Mutations in a minibinder against a Clostridium oceanicum C39 peptidase domain

Target sequence: MEKNIRESLTNFIFIARINHVPLTEDQLDHDFALEGKDVGEKDILLISKKVGLKAKAVEFQYDELKDISSACLIETKDKKYTIVTAVNEEKVLYFDLEHQKISEISKENFLSMWSGKIILIKN

Starting binder sequence: MSSLSSFSDKIEELAEKLQDILSELVDKVDEIKKNKKPKDVIEELKYKLKRIAINAEEKSGEEDRKVIKRIVRFADVNFDIIVDIAQENN

A model of the two together, with the target as the first chain:
Amino acid sequence: MEKNIRESLTNFIFIARINHVPLTEDQLDHDFALEGKDVGEKDILLISKKVGLKAKAVEFQYDELKDISSACLIETKDKKYTIVTAVNEEKVLYFDLEHQKISEISKENFLSMWSGKIILIKN
Amino acid sequence: MSSLSSFSDKIEELAEKLQDILSELVDKVDEIKKNKKPKDVIEELKYKLKRIAINAEEKSGEEDRKVIKRIVRFADVNFDIIVDIAQENN
Repeated sequence: MEKNIRESLTNFIFIARINHVPLTEDQLDHDFALEGKDVGEKDILLISKKVGLKAKAVEFQYDELKDISSACLIETKDKKYTIVTAVNEEKVLYFDLEHQKISEISKENFLSMWSGKIILIKN
Repeated sequence: MSSLSSFSDKIEELAEKLQDILSELVDKVDEIKKNKKPKDVIEELKYKLKRIAINAEEKSGEEDRKVIKRIVRFADVNFDIIVDIAQENN
């Protein structure tokens, strides 16, 4: 894990880009006074509203993740935000943007780290 | 035994091919920063990514197709972000 990487902010910028809103860390640091800190739920919701994205924090069941669009952030129990690529009845597939690596984890291990909440983000 | 519970072999193969493209792009970041024919390098790698995506979608079954499209879209967006970061430091 590299120093100075704001994992949740990086994942949020990725989702914003998928929704055709190109953001940069420098712009967000300036406009929202992040001061090098990572983002939480409130930051993500506030930034989304300001840049023209529609964001909503909701509780989900695991089975509902199969049908969700690619434009969502999954909340971990330690209040970090990450992106899931796909789920099935046994495994979760995710894309590690920092290392350009596609990885699998079991449904059981995913459920142990997932808070049950997501942030839905759309244009 | 546990390998039978993973995503299909075609999804794993796609993931590896796309990771190879992204890794090659990262390795060429210095050339992109130095402006040494950066458009040719970027266009070549993006073309390879698109060919990999088309081939994977043509060979997939209906259920795998949604996952394949999602993987391709994530790789495509990640590609663009890497390019943008490399060019911002010029």

The target came from a cysteine peptidase family C39 domain-containing protein of Clostridium oceanicum. Its site was a largely hydrophobic surface formed by helical residues F14, R17 and I18 and strand residues including T85, L93, F95 and I102. The 90-residue binder laid helix 3 across this surface, helix 1 beside target Q100 to E104, and its N-terminal loop near target N88. All structures and outcomes were computed by comparing predicted interfaces, not measured.

Each candidate was made from the baseline, the best design up to that point.

1. S6E replaced a binder loop serine that grazed target K91. In its presence, predicted binding appeared greatly diminished. The complex could not be modelled reliably, and so slight an original contact did not explain the loss.

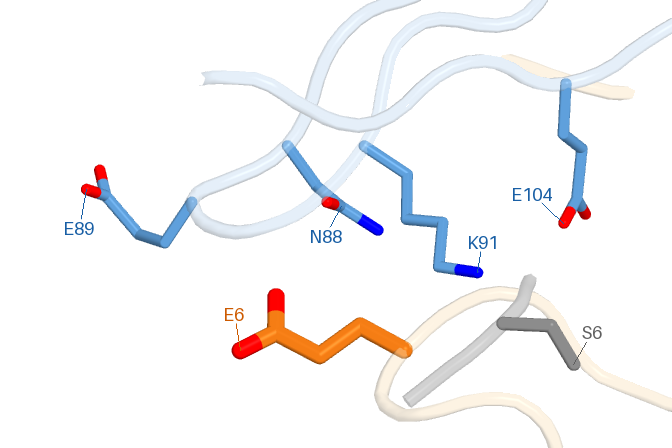
S6E laid onto the earlier pose near target N88, E89, K91 and E104, with the old side chain gray, the new one orange and target residues blue. These views use one predicted model apiece and draw its polar contacts as dashes; the text counts only contacts that most of the models share.

2. E12L removed a helix 1 glutamate that sat near another negative charge, target E104. Against the baseline, it was predicted to be much weaker. No dependable placement emerged, leaving it unclear why removing an apparent repulsion cost so much.

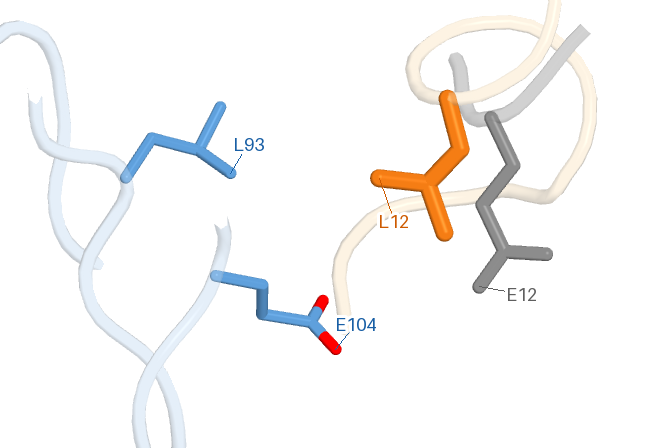
E12L beside target L93 and E104.

3. V26I enlarged a helix 1 valine resting against target Q100. Modelled binding with V26I worsened. The docking became uncertain; there may have been little room for an extra carbon.

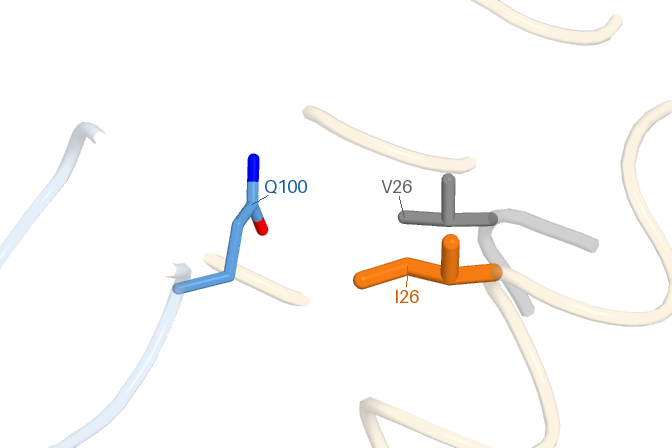
V26I beside target Q100.

4. I81A shortened a helix 3 isoleucine that lay against target F14 and R17. In silico, it lowered affinity sharply. The binder had no well-defined position, plausibly because alanine was too short to cover the aromatic ring and the arginine's aliphatic stem.

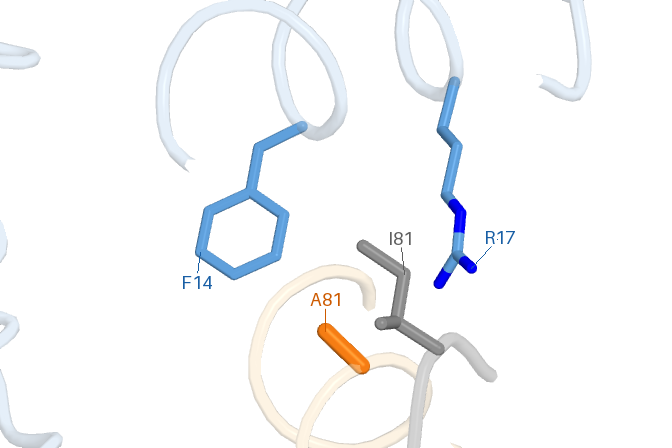
I81A with target F14 and R17.

5. S5G/S6E/Q19N/N78Y changed the loop and both contacting helices. Binder S5 had brushed target E90 and K91, and binder S6 the same lysine, while binder Q19 and N78 had touched target K101 and F95, respectively. As a variant of the baseline, this candidate was predicted to be a far stronger binder, and all four mutations were carried forward. Y78 nestled among target F14, F95, L97 and Q100 and hydrogen-bonded to the target D96 backbone. N19 kept the contact with target K101 and added packing and a backbone hydrogen bond at target I102. In the loop, G5 remained peripheral and E6 made a backbone hydrogen bond to target N88. Binder L18 and A75 gained contacts with target I102 and F95, respectively, binder A15 and V67 lost theirs, and binder E88 approached the like-charged target E25. A tyrosine filling a hydrophobic recess with its hydroxyl satisfied was an attractive explanation, but no candidate isolated it. Notably, S6E, harmful alone, was accommodated in this company.

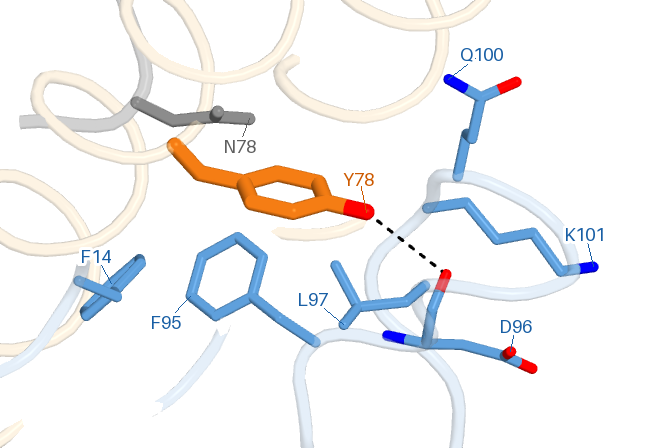
N78Y among target F14, F95, D96, L97, Q100 and K101.

6. R70N replaced a helix 3 arginine that hydrogen-bonded to the target backbone at I68 and T85. With this mutation present, computed binding appeared much reduced. No trustworthy arrangement was found. Asparagine probably lacked the reach to bridge the two stretches of backbone.

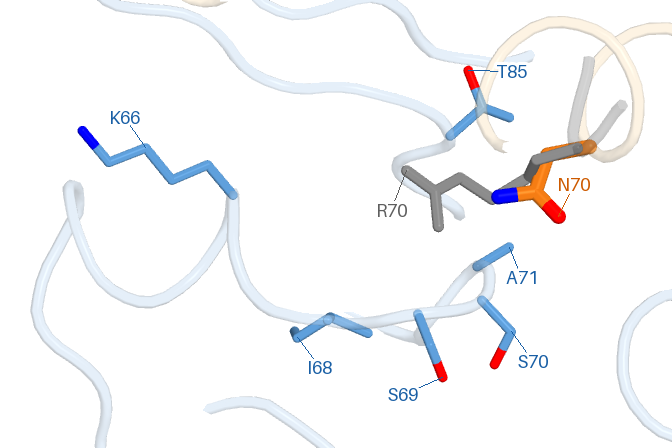
R70N near target I68, S69, S70 and T85.

7. E31K reversed the charge of a helix 1 residue with no persistent target contact. Compared with the baseline, it was predicted to be far stronger, and it became the new baseline. K31 also stayed off the target, but contacts shifted elsewhere: binder L18 reached target F95, binder I71 reached target I102, and binder Y78 hydrogen-bonded to the target K101 backbone. Packing was lost between binder N19 and target I102, and between binder R73 and target I18. The benefit was presumably indirect, perhaps through overall charge or the seating of the helices.

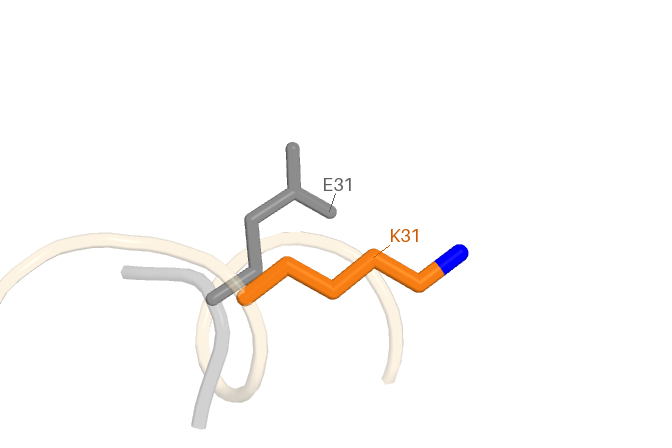
E31K, with no target residue close enough to be drawn.

8. F7L/E12Q/L22A/E88V altered the loop phenylalanine cradled by target A86, V87, N88, K91 and L93, a helix 1 leucine now touching target K101, and the glutamates near target E104 and E25. Predicted binding with this set worsened markedly. Q12 hydrogen-bonded to target K91 and E104, but L7 and V88 made no lasting contact and A22 only skimmed target Q100. Binder L18 and I71 also lost their recently gained contacts. Lost packing may have outweighed the relief of charge repulsion, though the mutations could not be judged separately.

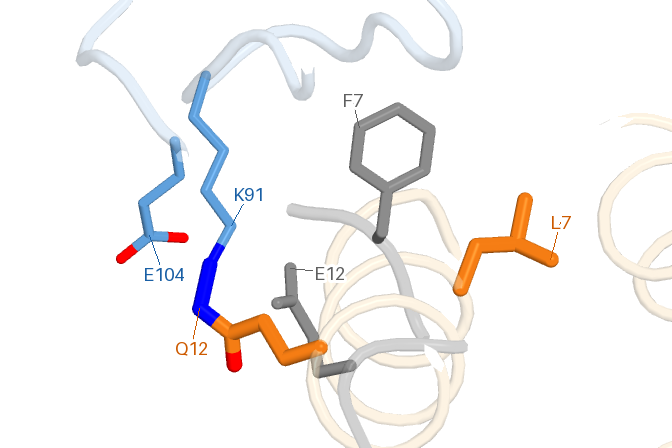
F7L and E12Q near target K91 and E104, with the old binder laid onto the new pose.

9. S23A removed a helix 1 hydroxyl that had no regular partner on the target. In silico, affinity fell. A23 did not engage the target either, and binder I82 lost contact with target Q100. Nothing at the mutated position explained the decline.

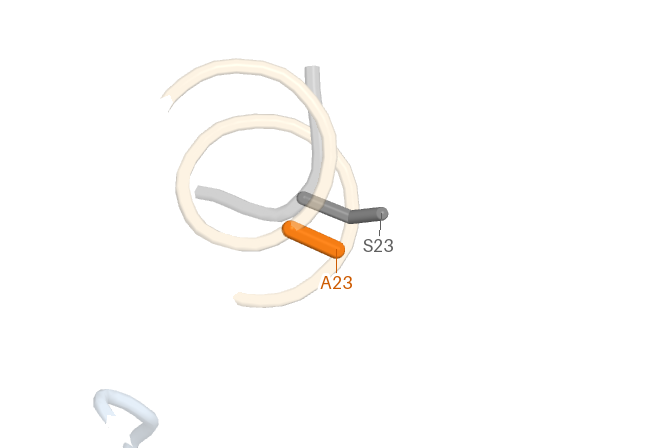
S23A, with no target residue near enough to show.

10. R70N was tried again on the current baseline, where the arginine bonded to the target backbone at S69 and T85. This variant was predicted to be a much weaker binder. N70 kept the bond to target T85 but not to S69. Binder L18, F74 and A75 all came away from target F95, although binder R73 regained target I18 and binder Y78 bonded to target Q100. The long arginine thus seemed to tie a target loop to a strand and help seat the neighbouring hydrophobic residues.

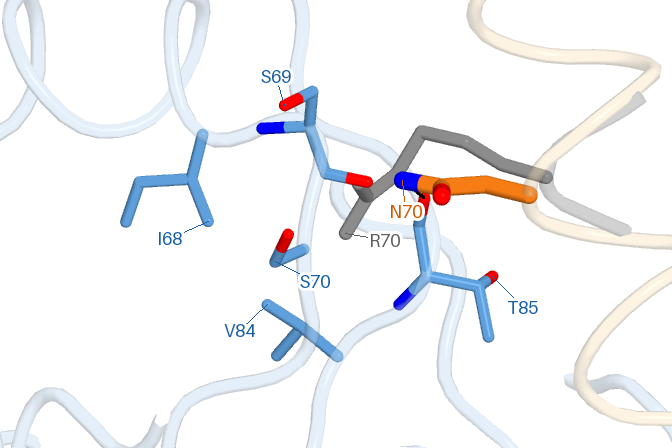
R70N with target I68, S69, S70, V84 and T85.

11. I11L shifted the branch point of a helix 1 side chain in glancing contact with target L93. In its presence, modelled binding appeared severely diminished. The binder could not be placed with assurance. The small target contact did not account for this, and isoleucine may instead have supported the binder's own packing.

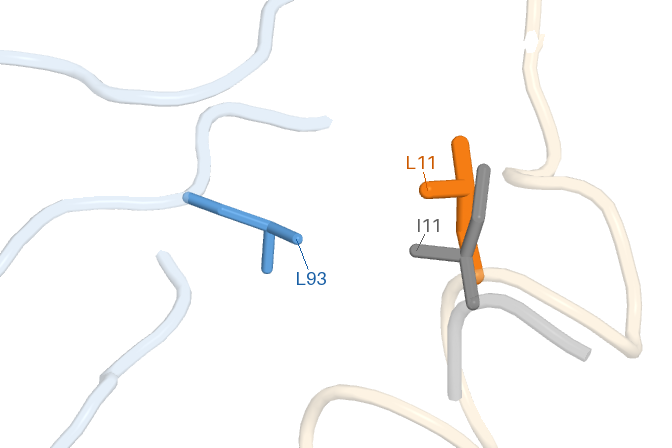
I11L beside target L93.

12. A86W put a large ring near the end of binder helix 3, where alanine had made no consistent target contact. Against the baseline, the prediction was weaker binding. W86 found no stable partner. Binder R70 and R73 gained packing against target T85 and I18, respectively, while binder Y78 lost its bond to the target K101 backbone. The added bulk may have nudged the helix without contributing any interface itself.

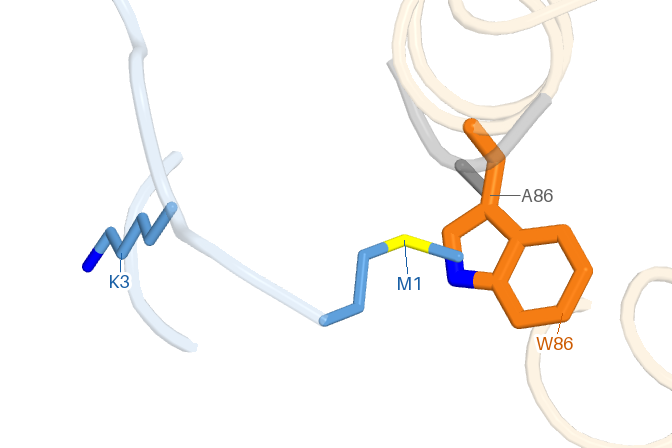
Binder A86W near target M1 and K3.

13. V26Y/I71A/A75V/D84W changed residues on helices 1 and 3. V26 had touched target Q100, I71 target L93 and I102, and A75 target F95, while D84 had formed a salt bridge with target R17. Computed binding with these mutations worsened greatly. No reliable complex resulted. The lost salt bridge, a cavity at position 71 and crowding from the larger residues were all possible causes.

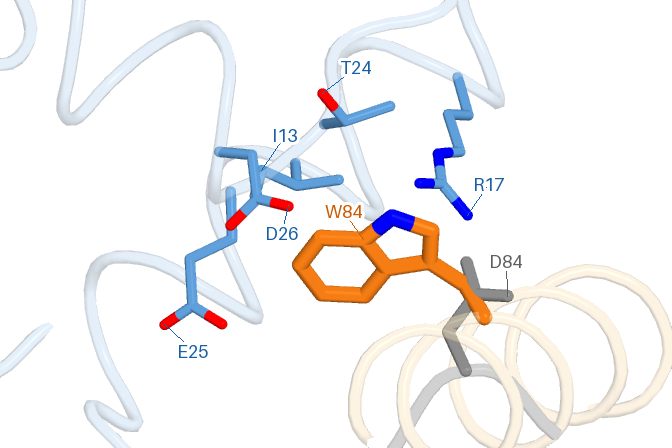
D84W laid onto the earlier pose near target I13, R17 and E25.

14. E6L/F7R/L22A/R70Y replaced the loop residue whose backbone bonded to target N88, the phenylalanine lying on the target strands, the leucine against target K101, and the arginine bridging target S69 and T85. In silico, affinity dropped steeply. The binding geometry was unresolved. A charge in the phenylalanine's largely nonpolar seat was a likely liability, as was losing R70, given the results with R70N.

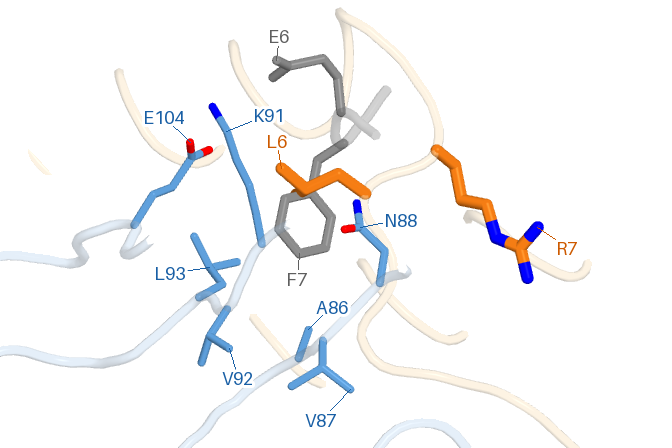
F7R and E6L laid onto the earlier pose near target A86, V87, N88, K91 and L93.

15. L22Q/I71W/V77A/I81V reworked the hydrophobic face. L22 had met target K101, I71 target L93 and I102, and V77 and I81 target F14 and R17, with V77 also reaching target I18. As a variant of the baseline, it was expected to bind far more weakly. It adopted no convincing orientation. Tryptophan may have been too large for its space, while the smaller residues at 77 and 81 probably covered the target helix poorly.

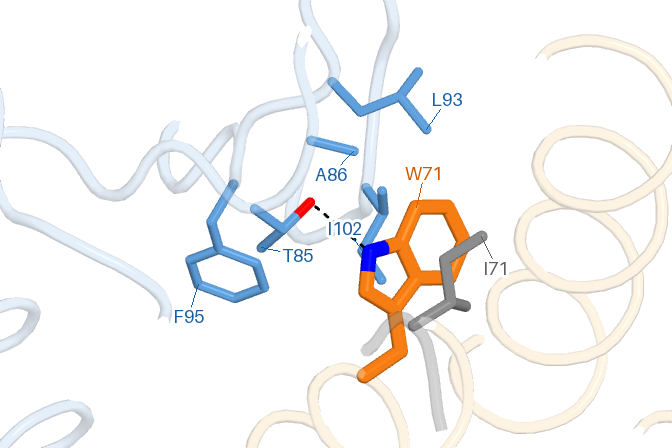
I71W among target T85, A86, L93, F95 and I102.

16. E12L/I21V/I71L/R73I changed the glutamate near target E104, a helix 1 isoleucine outside the interface, the isoleucine on target L93 and I102, and an arginine that brushed target I18 and S69. With these present, predicted binding appeared greatly diminished. L71 kept target I102 but traded target L93 for T85, L12 only grazed target L93 and E104, and V21 and I73 made no sustained contact. Binder F7 and N19 gained some packing, but binder L18 and A75 left target F95 and binder L22 left target K101. Looser coverage of the strands may have been responsible, with no single mutation clearly to blame.

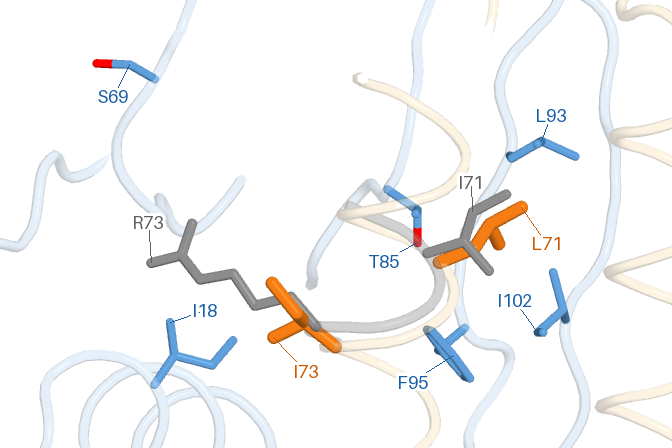
I71L and R73I with target I18, S69, T85, L93, F95 and I102.

17. F74N replaced the central helix 3 phenylalanine, which contacted target F14, I18, I83, T85 and F95. Relative to the baseline, it was predicted to be far weaker. N74 still touched target F14 and F95 and hydrogen-bonded to target T85, but no longer reached target I18 or I83. Binder L18, L22 and I71 lost packing too. A new hydrogen bond apparently could not replace a ring in this hydrophobic pocket.

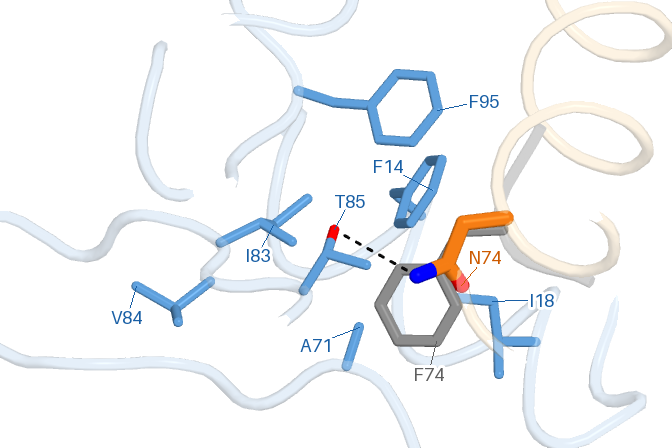
F74N among target F14, I18, I83, T85 and F95.

The best design was candidate 7, which carried S5G/S6E/Q19N/E31K/N78Y. It was predicted to bind far better than the start, with a confidently modelled interface.

Final sequence: MSSLGEFSDKIEELAEKLNDILSELVDKVDKIKKNKKPKDVIEELKYKLKRIAINAEEKSGEEDRKVIKRIVRFADVYFDIIVDIAQENN

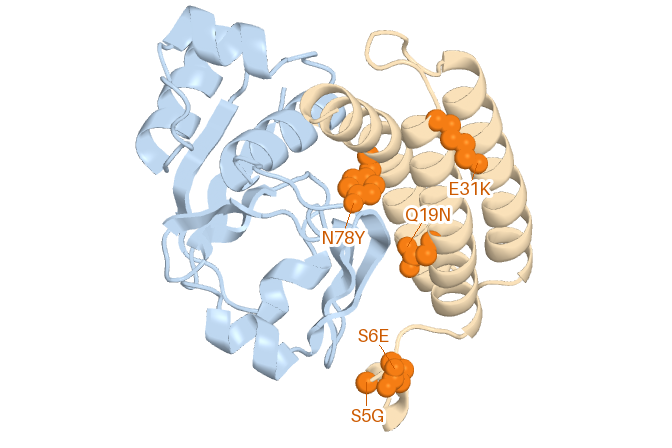
The whole final complex, with the target pale blue, the binder pale orange and side chains that differ from the start as orange spheres.

The predictions favored a hydrophobic helix 3 face covering target F14, I18 and F95. Single mutations most clearly supported an aromatic ring at binder position 74, a substantial aliphatic residue at 81, and a long hydrogen-bond donor, arginine, at 70. The best design also had Y78 and N19 bonding to the target backbone, F7 and I71 against target L93, V77 on the target helix, and D84 paired with target R17, although these binder positions were changed only in groups. At or beyond the interface edge, the predictions preferred lysine at binder position 31 and keeping I11, E12, S23, V26 and A86. They disfavored making the central hydrophobic residues small or polar, shortening R70, and adding bulk that found no partner. Removing a like charge or adding a hydrogen bond brought no predicted net gain when the packing around target F95 loosened along with it.